# Varying a nanobody against the ribonuclease P protein

The target is the ribonuclease P protein component from Betaproteobacteria: MNSEGTAGDTAQGAGLHRFLRSHKLHGTDEFSSVFAFRRVLRGQFYHLHYRPNGLDTARLGVVVAKKLARRANVRNLVKRIAREIFRRERAGLPACDLIARLQVSPAGVSRAQLNQDLRTLLTRLPRPSAPPPTSRASPPDTSDLST

The starting nanobody, numbered sequentially along its chain: EVQLVESGGGLVQPGGSLRLSCAASGRISSLDDMAWYRQAPGKGRELVAGIFNDGITFYADSVKGRFTISRDNAKNTLYLQMNSLRPEDTAVYYCAADILRIGYGEVTLGYYYDYWGQGTLVTVSS

This is the structural model for those sequences.
Amino acid sequence: MNSEGTAGDTAQGAGLHRFLRSHKLHGTDEFSSVFAFRRVLRGQFYHLHYRPNGLDTARLGVVVAKKLARRANVRNLVKRIAREIFRRERAGLPACDLIARLQVSPAGVSRAQLNQDLRTLLTRLPRPSAPPPTSRASPPDTSDLST
Amino acid sequence: EVQLVESGGGLVQPGGSLRLSCAASGRISSLDDMAWYRQAPGKGRELVAGIFNDGITFYADSVKGRFTISRDNAKNTLYLQMNSLRPEDTAVYYCAADILRIGYGEVTLGYYYDYWGQGTLVTVSS
């Protein structure tokens, strides 16, 4: 009767919420480009770095430093949790390259706390046509440079 | 209050190398990210390289493979090793630093930092 796969498990909404290869950042150059843009939203557990990408979708990279989580299975779990929230929210996000970078040890932090923090940051992403954020301080004036 | 003092600038021939230093002092226990910016005469200030307090680095495309940023947290000193210098690298180089912040919804613009040094001049010419 049943085929190898059970169609019912994948029938409802799965295509809208998949985390495809085209939704991931790849390689050091793409991560560096987002970091070099220096736009960041700061949460309780994550910093969310972002850069408009000119594509038709948001893309995600996740960073969990070894000094915050020494076990690889813990780092992979945190990455999987972040990717799951992104997968659910992706269709409603502006077309930005995103890096979710963990800032504090995940020891003693629940999945719900991590999820809520990242979801909050995603809702704060600037939308198209919004005015640029105003800088809090300007760099020093350099009009007096000499050569 | 944090003070940043750059050193190591100078005149160098194309293809040469320089190492810039930035010494941080004052209330430095809360420093988070540090970066090098540069400004050529008559041009806007641009990012060169940055480093987070966990050691992750990033670079402008124009300097990748030639420049290396590093940080000695024990000495509170930021470095920029500049190799294969070109005349286009001629600029005043500035050290910049952010303090660590915890909170929701703050946006840090790409050229915004809490503290800046006074700059050190690098001239690349034959």

All structures and outcomes here are computed predictions, and none has been tested by experiment.

## CDR3 and the target around R38 and R39

Trial 1 makes V107E in the binder's CDR3, and the modelled interface improves. The valine only grazes target R39, V40, L41 and Y50. In a shifted pose, the glutamate forms a salt bridge with R39, rests against L41 and Y50, and hydrogen-bonds to Y50. An acid probably suits this spot because it can pair with both the arginine and the tyrosine hydroxyl. V107E joins the parent sequence, the best design so far, on which each trial builds.

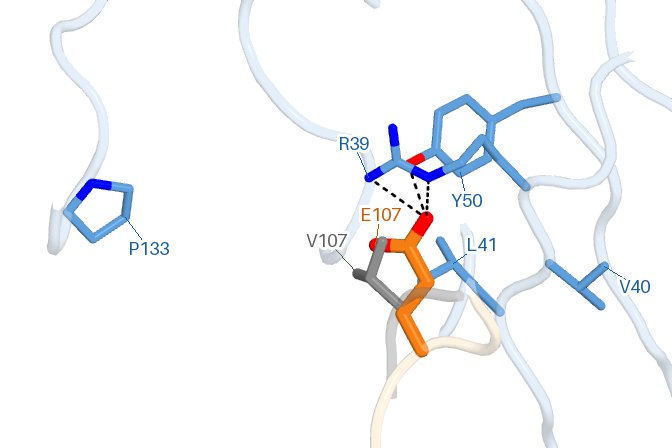
V107E near target R39, V40, L41 and Y50, with the old side chain gray, the new one orange and target residues blue. Throughout, dashed lines are the polar contacts of just the one model drawn; the discussion ignores those that don't recur across predictions.

Trial 2, Y113F in CDR3, scores below the parent sequence. The tyrosine hydrogen-bonds to target R38, whereas phenylalanine only leans against it. The two side chains differ by a single hydroxyl, so that polar link appears to be worth keeping.

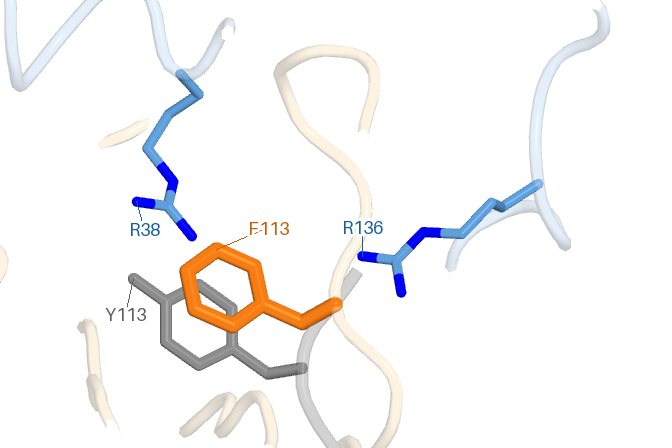
Y113F beside target R38 and R136.

In trial 3, the CDR3 mutation L109Q is predicted to diminish binding greatly. Both side chains touch target R39, but the pose moves, and binder F58 and Y104 lose their packing with target R38 and Q44, respectively. The local contacts do not explain why.

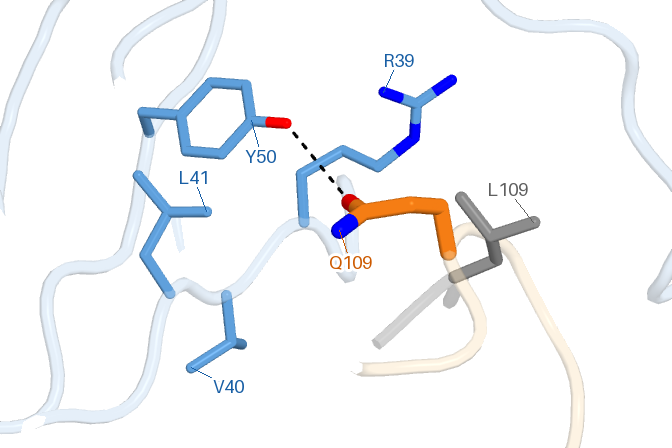
L109Q near target R39, V40, L41 and Y50, with the old binder laid onto the new pose.

## Charged residues and backbone contacts

Trial 4 combines D33N in CDR1 with D54A and Y59L in CDR2, and comes out far behind in the prediction. In the parent sequence, D33 forms a salt bridge with target R38, D54 forms another with target R101, and the Y59 backbone bonds to target S32. The variant cannot be placed reliably. Removing two acids that face arginines is a plausible cause, though the trial cannot separate the three mutations.

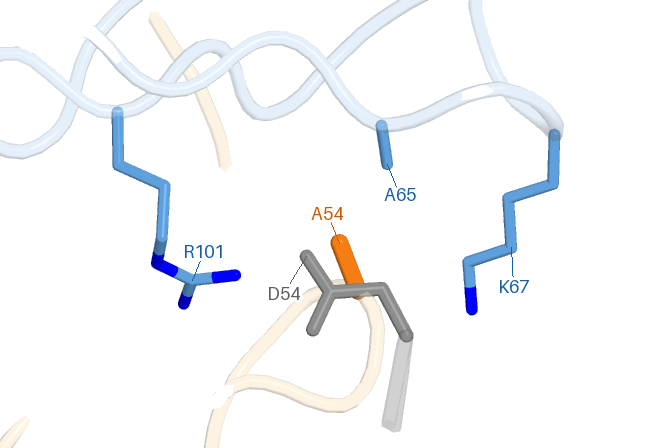
D54A near target A65, K67 and R101, with the variant laid onto the earlier pose.

With G110S in CDR3, trial 5 scores far below the parent sequence. The glycine makes a backbone-to-backbone hydrogen bond with target R38, while serine finds no stable partner. The binder shifts, losing the salt bridges from its D32 to target R101 and from its D33 to target R38. Giving up a backbone anchor with nothing in return may be what unsettles it.

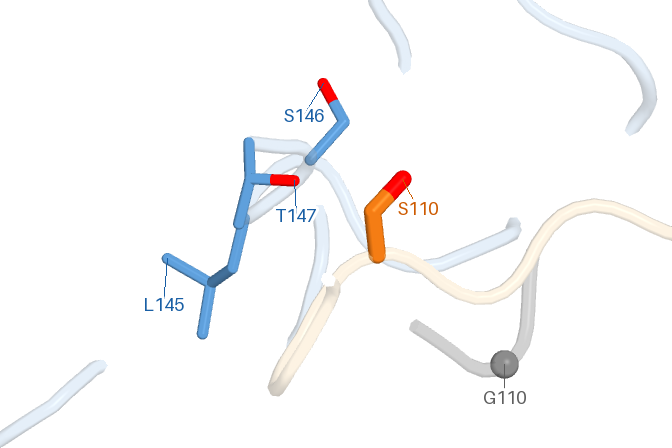
G110S with target L145, S146 and T147, the old binder laid onto the new pose.

Trial 6 introduces R101E in the binder's CDR3, and the modelled interface deteriorates sharply. The arginine lies against target R42, despite their like charges, and makes a backbone hydrogen bond to target H47. Glutamate looks like a natural partner for R42, yet the variant has no dependable pose. Charge alone does not explain this; the arginine may help through packing or by shaping its loop.

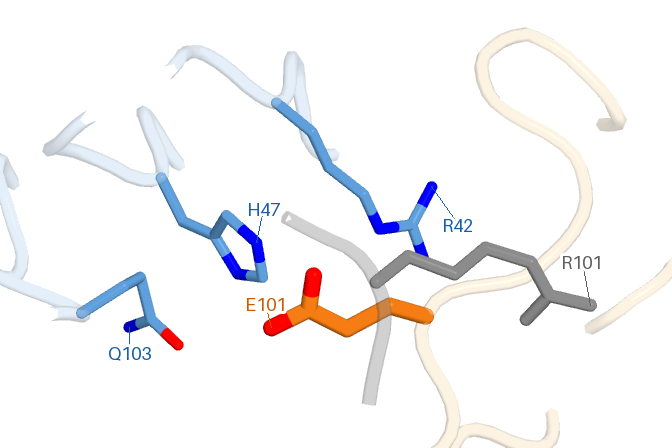
Binder R101E near target R42, H47 and Q103.

Trial 7, Y59S in CDR2, scores about level with the parent sequence and is not kept. The hydrogen bond to target S32 comes from the backbone, so serine makes it too, suggesting that the ring adds little. Elsewhere, binder Y112 gains a backbone bond to target R38, while binder K64 loses its bonds to target D29 and S33.

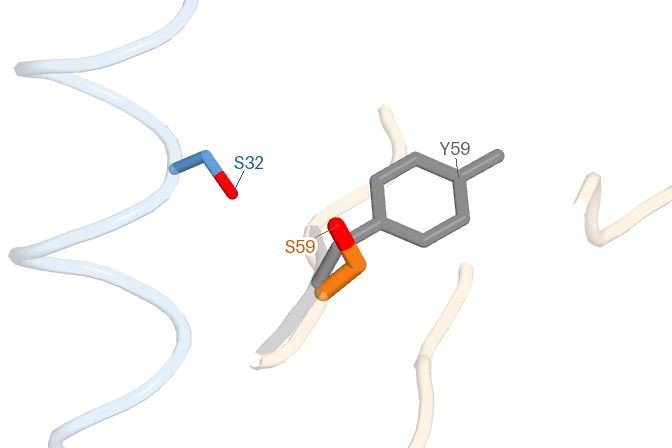
Y59S beside target S32.

The trial 8 variant carries D33G, R101L and G103Y, and is predicted to bind much more weakly. The original residues supply the salt bridge to target R38, the contacts with target R42 and H47, and a backbone pairing with target G43, respectively. No trustworthy pose emerges. Lost charge or new bulk in CDR3 could each contribute.

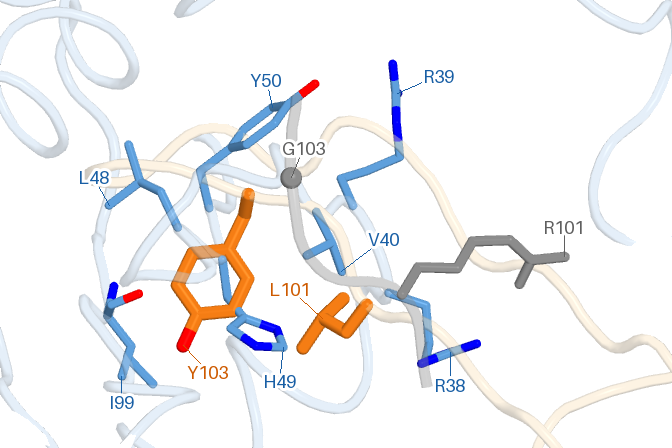
G103Y and R101L with target R38 to V40 and L48 to Y50, the variant laid onto the earlier pose.

## CDR2 and its neighbours

Trial 9 brings together F58M, G103I and L109H, and falls far behind in the prediction. Beforehand, binder F58 covers target S32, F35, A36 and R38, G103 pairs with the backbone of target G43, and L109 touches target R39. The variant's placement is too uncertain to read new contacts. Losing the flat ring or crowding the glycine site might be responsible, but no single mutation can be blamed.

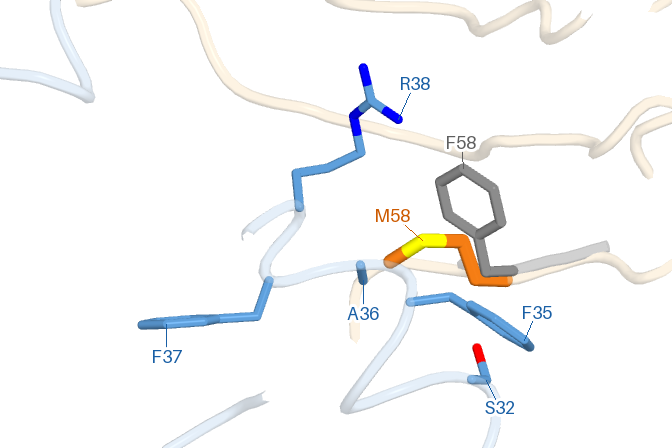
F58M near target S32, F35, A36 and R38, with the variant laid onto the earlier pose.

D54E, in trial 10, is predicted to boost binding. Aspartate sits against target A65 and K67 and forms a salt bridge with target R101. Glutamate keeps the bridge and the A65 contact, and packs against that arginine in place of K67. Its extra methylene probably lets it reach the charge more comfortably. D54E enters the parent sequence.

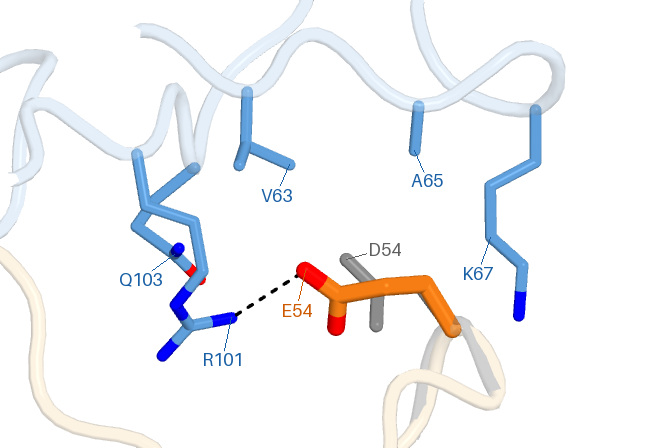
D54E among target V63, A65, K67, R101 and Q103.

## CDR3 along the target's strands and helix

Trial 11 makes Y104S, and predicted binding is essentially unchanged, so the parent sequence keeps its tyrosine. That residue contacts target G43, Q44, T120 and L121 and hydrogen-bonds to D117. Serine instead makes a backbone bond to target R124, while binder G103 and E106 gain backbone pairings with target Q44 and R42. These new bonds may offset the lost packing.

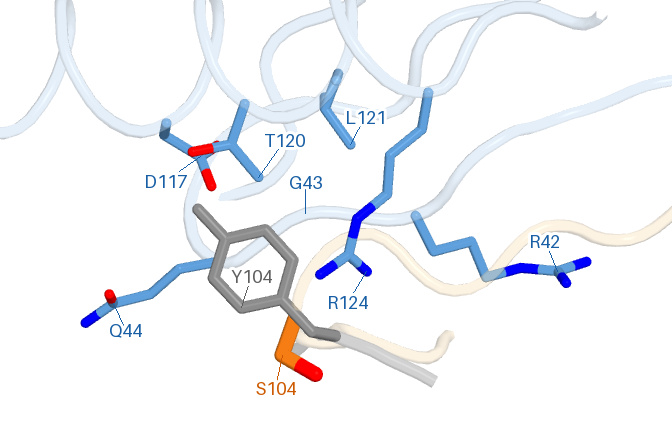
Y104S near target G43, Q44, D117, T120, L121 and R124.

In trial 12, Y113L scores far below the parent sequence. The tyrosine's hydrogen bond to target R38 gives way to one from the leucine backbone, and the pose changes. Binder D33 switches from target R38 to target R101, while binder L47 and F52 lose contact with target R38 and H49, respectively. Taken with Y113F, this suggests that both ring and hydroxyl help organize the site.

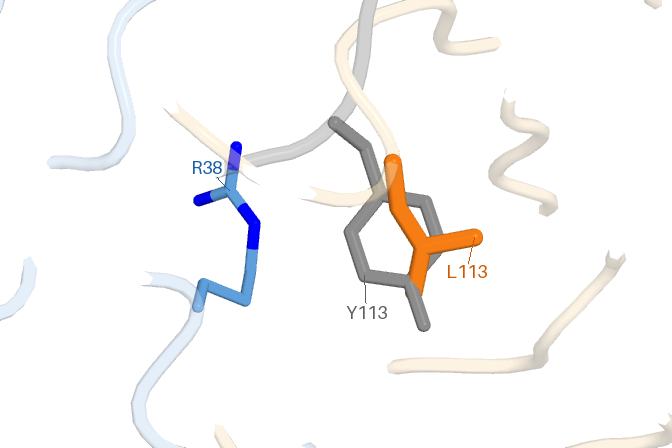
Y113L beside target R38, with the old binder laid onto the new pose.

Trial 13 combines E106S, L109Q and G110Y, and comes out ahead in the prediction. Position 106 goes from brushing the target's tail to having no lasting contact. In a shifted pose, Q109 pairs with the backbone of target V40, packs against L41 and Y50, and hydrogen-bonds to Y50, where leucine only skims R38 and R39. Y110 trades the glycine's backbone bond with target R38 for packing against R39.

All three mutations pass into the parent sequence. L109Q alone scores far below an earlier parent sequence, so its value seems to depend on its surroundings, and the gain belongs to the combination.

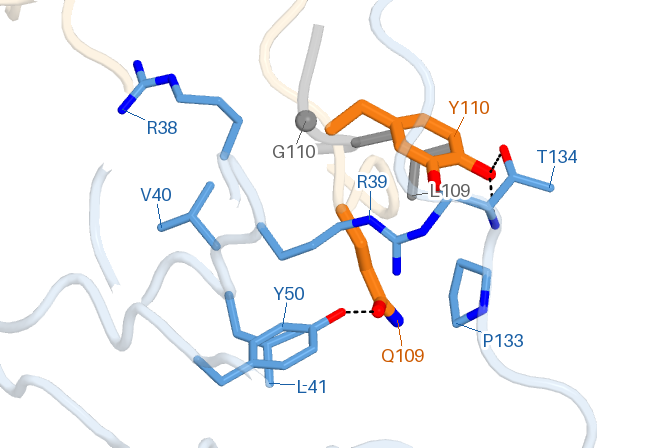
L109Q and G110Y near target R38, R39, V40, L41 and Y50.

## The target's sheet and adjoining loops

With F52E in CDR2, the trial 14 variant is predicted to bind far more weakly. The phenylalanine nestles against target F35, H49 and R101, and with glutamate there is no reliable pose. Despite the nearby arginine, this patch seems to favor a broad nonpolar ring over a charge.

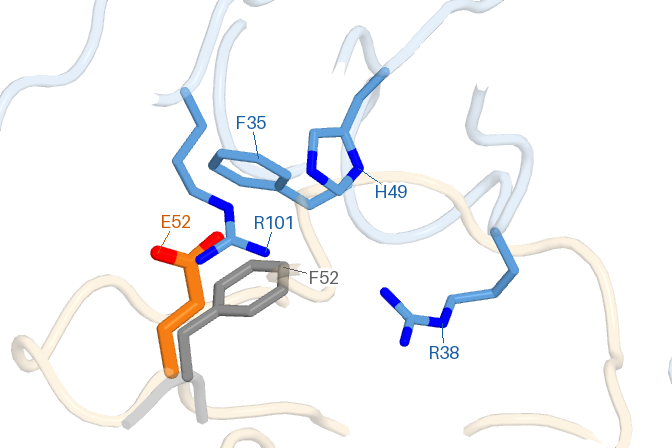
F52E near target F35, R38, H49 and R101, with the variant laid onto the earlier pose.

Trial 15 makes D32T in CDR1 with Y113V and Y115W in CDR3, and the modelled interface deteriorates severely. In the parent sequence, D32 forms a salt bridge with target R101, Y113 bonds to target R38, and Y115 has no consistent partner. The variant's position is unresolved. Earlier trials make Y113V a suspect, but this one does not isolate it.

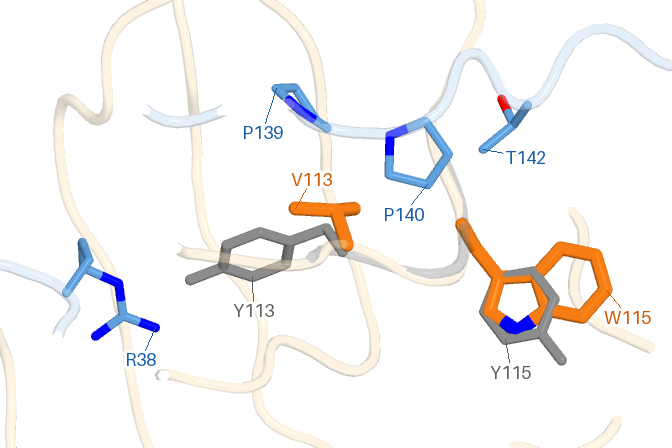
Y113V and Y115W near target R38, P139, P140 and T142, with the variant laid onto the earlier pose.

Trial 16, G103N in CDR3, scores below the parent sequence. The glycine's backbone pairing with target G43 is replaced by packing against R42. As the pose moves, binder D32, D33 and D98 lose their salt bridges to target R101, R38 and R42, respectively, although D33 picks up target R101. A side chain here may keep the two backbones apart.

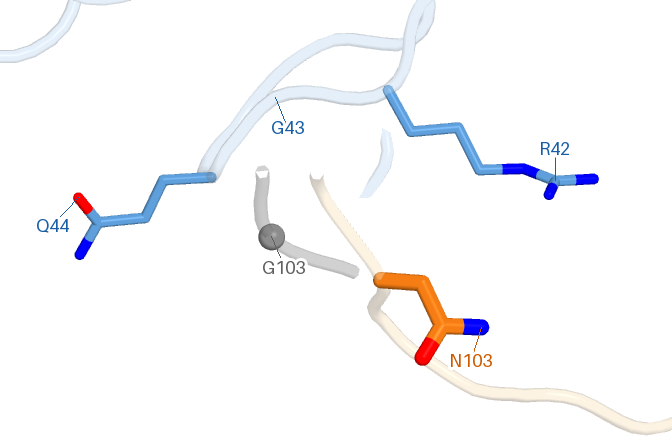
G103N beside target R42, G43 and Q44.

## The whole interface

The best design is the trial 13 variant, which carries D54E, E106S, V107E, L109Q and G110Y. It scores far above the start, and its interface is predicted with confidence.

Its sequence: EVQLVESGGGLVQPGGSLRLSCAASGRISSLDDMAWYRQAPGKGRELVAGIFNEGITFYADSVKGRFTISRDNAKNTLYLQMNSLRPEDTAVYYCAADILRIGYGSETQYYYYDYWGQGTLVTVSS

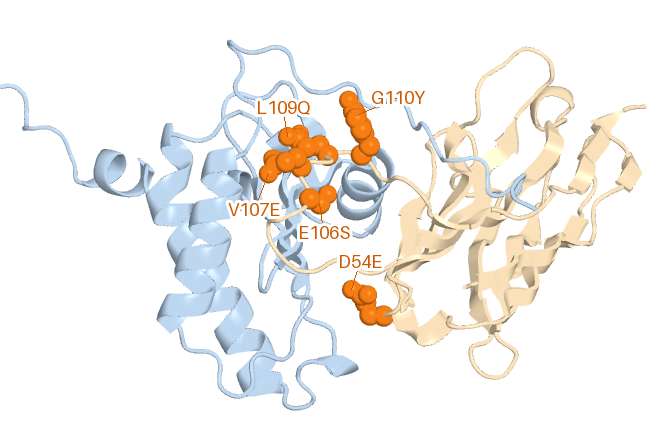
The whole final complex, with the target pale blue, the binder pale orange and side chains that differ from the start as orange spheres.

The predictions favor a binder that meets this target's arginines with well-placed acids: D32 and E54 for target R101, D33 for R38, and D98 for R42. They also favor nonpolar side chains around target F35, supplied by binder F52, I56 and F58, and a tyrosine at 113 to hydrogen-bond with target R38.

In CDR3, the favored arrangement has glycine at 103 against target G43 and a polar side chain reaching target Y50. E107 provides that link when first introduced, while in the final design it comes from Q109, accompanied by S106 and Y110. Binder positions 59 and 104 accept serine with little predicted change.

The predictions argue against glutamate at binder 52 or 101, replacing G103 or Y113, and making L109Q or G110S alone. Combinations that remove the CDR1 acids also fare badly. A nearby target arginine is not reason enough to add an acid, especially where the existing residue already packs against the target.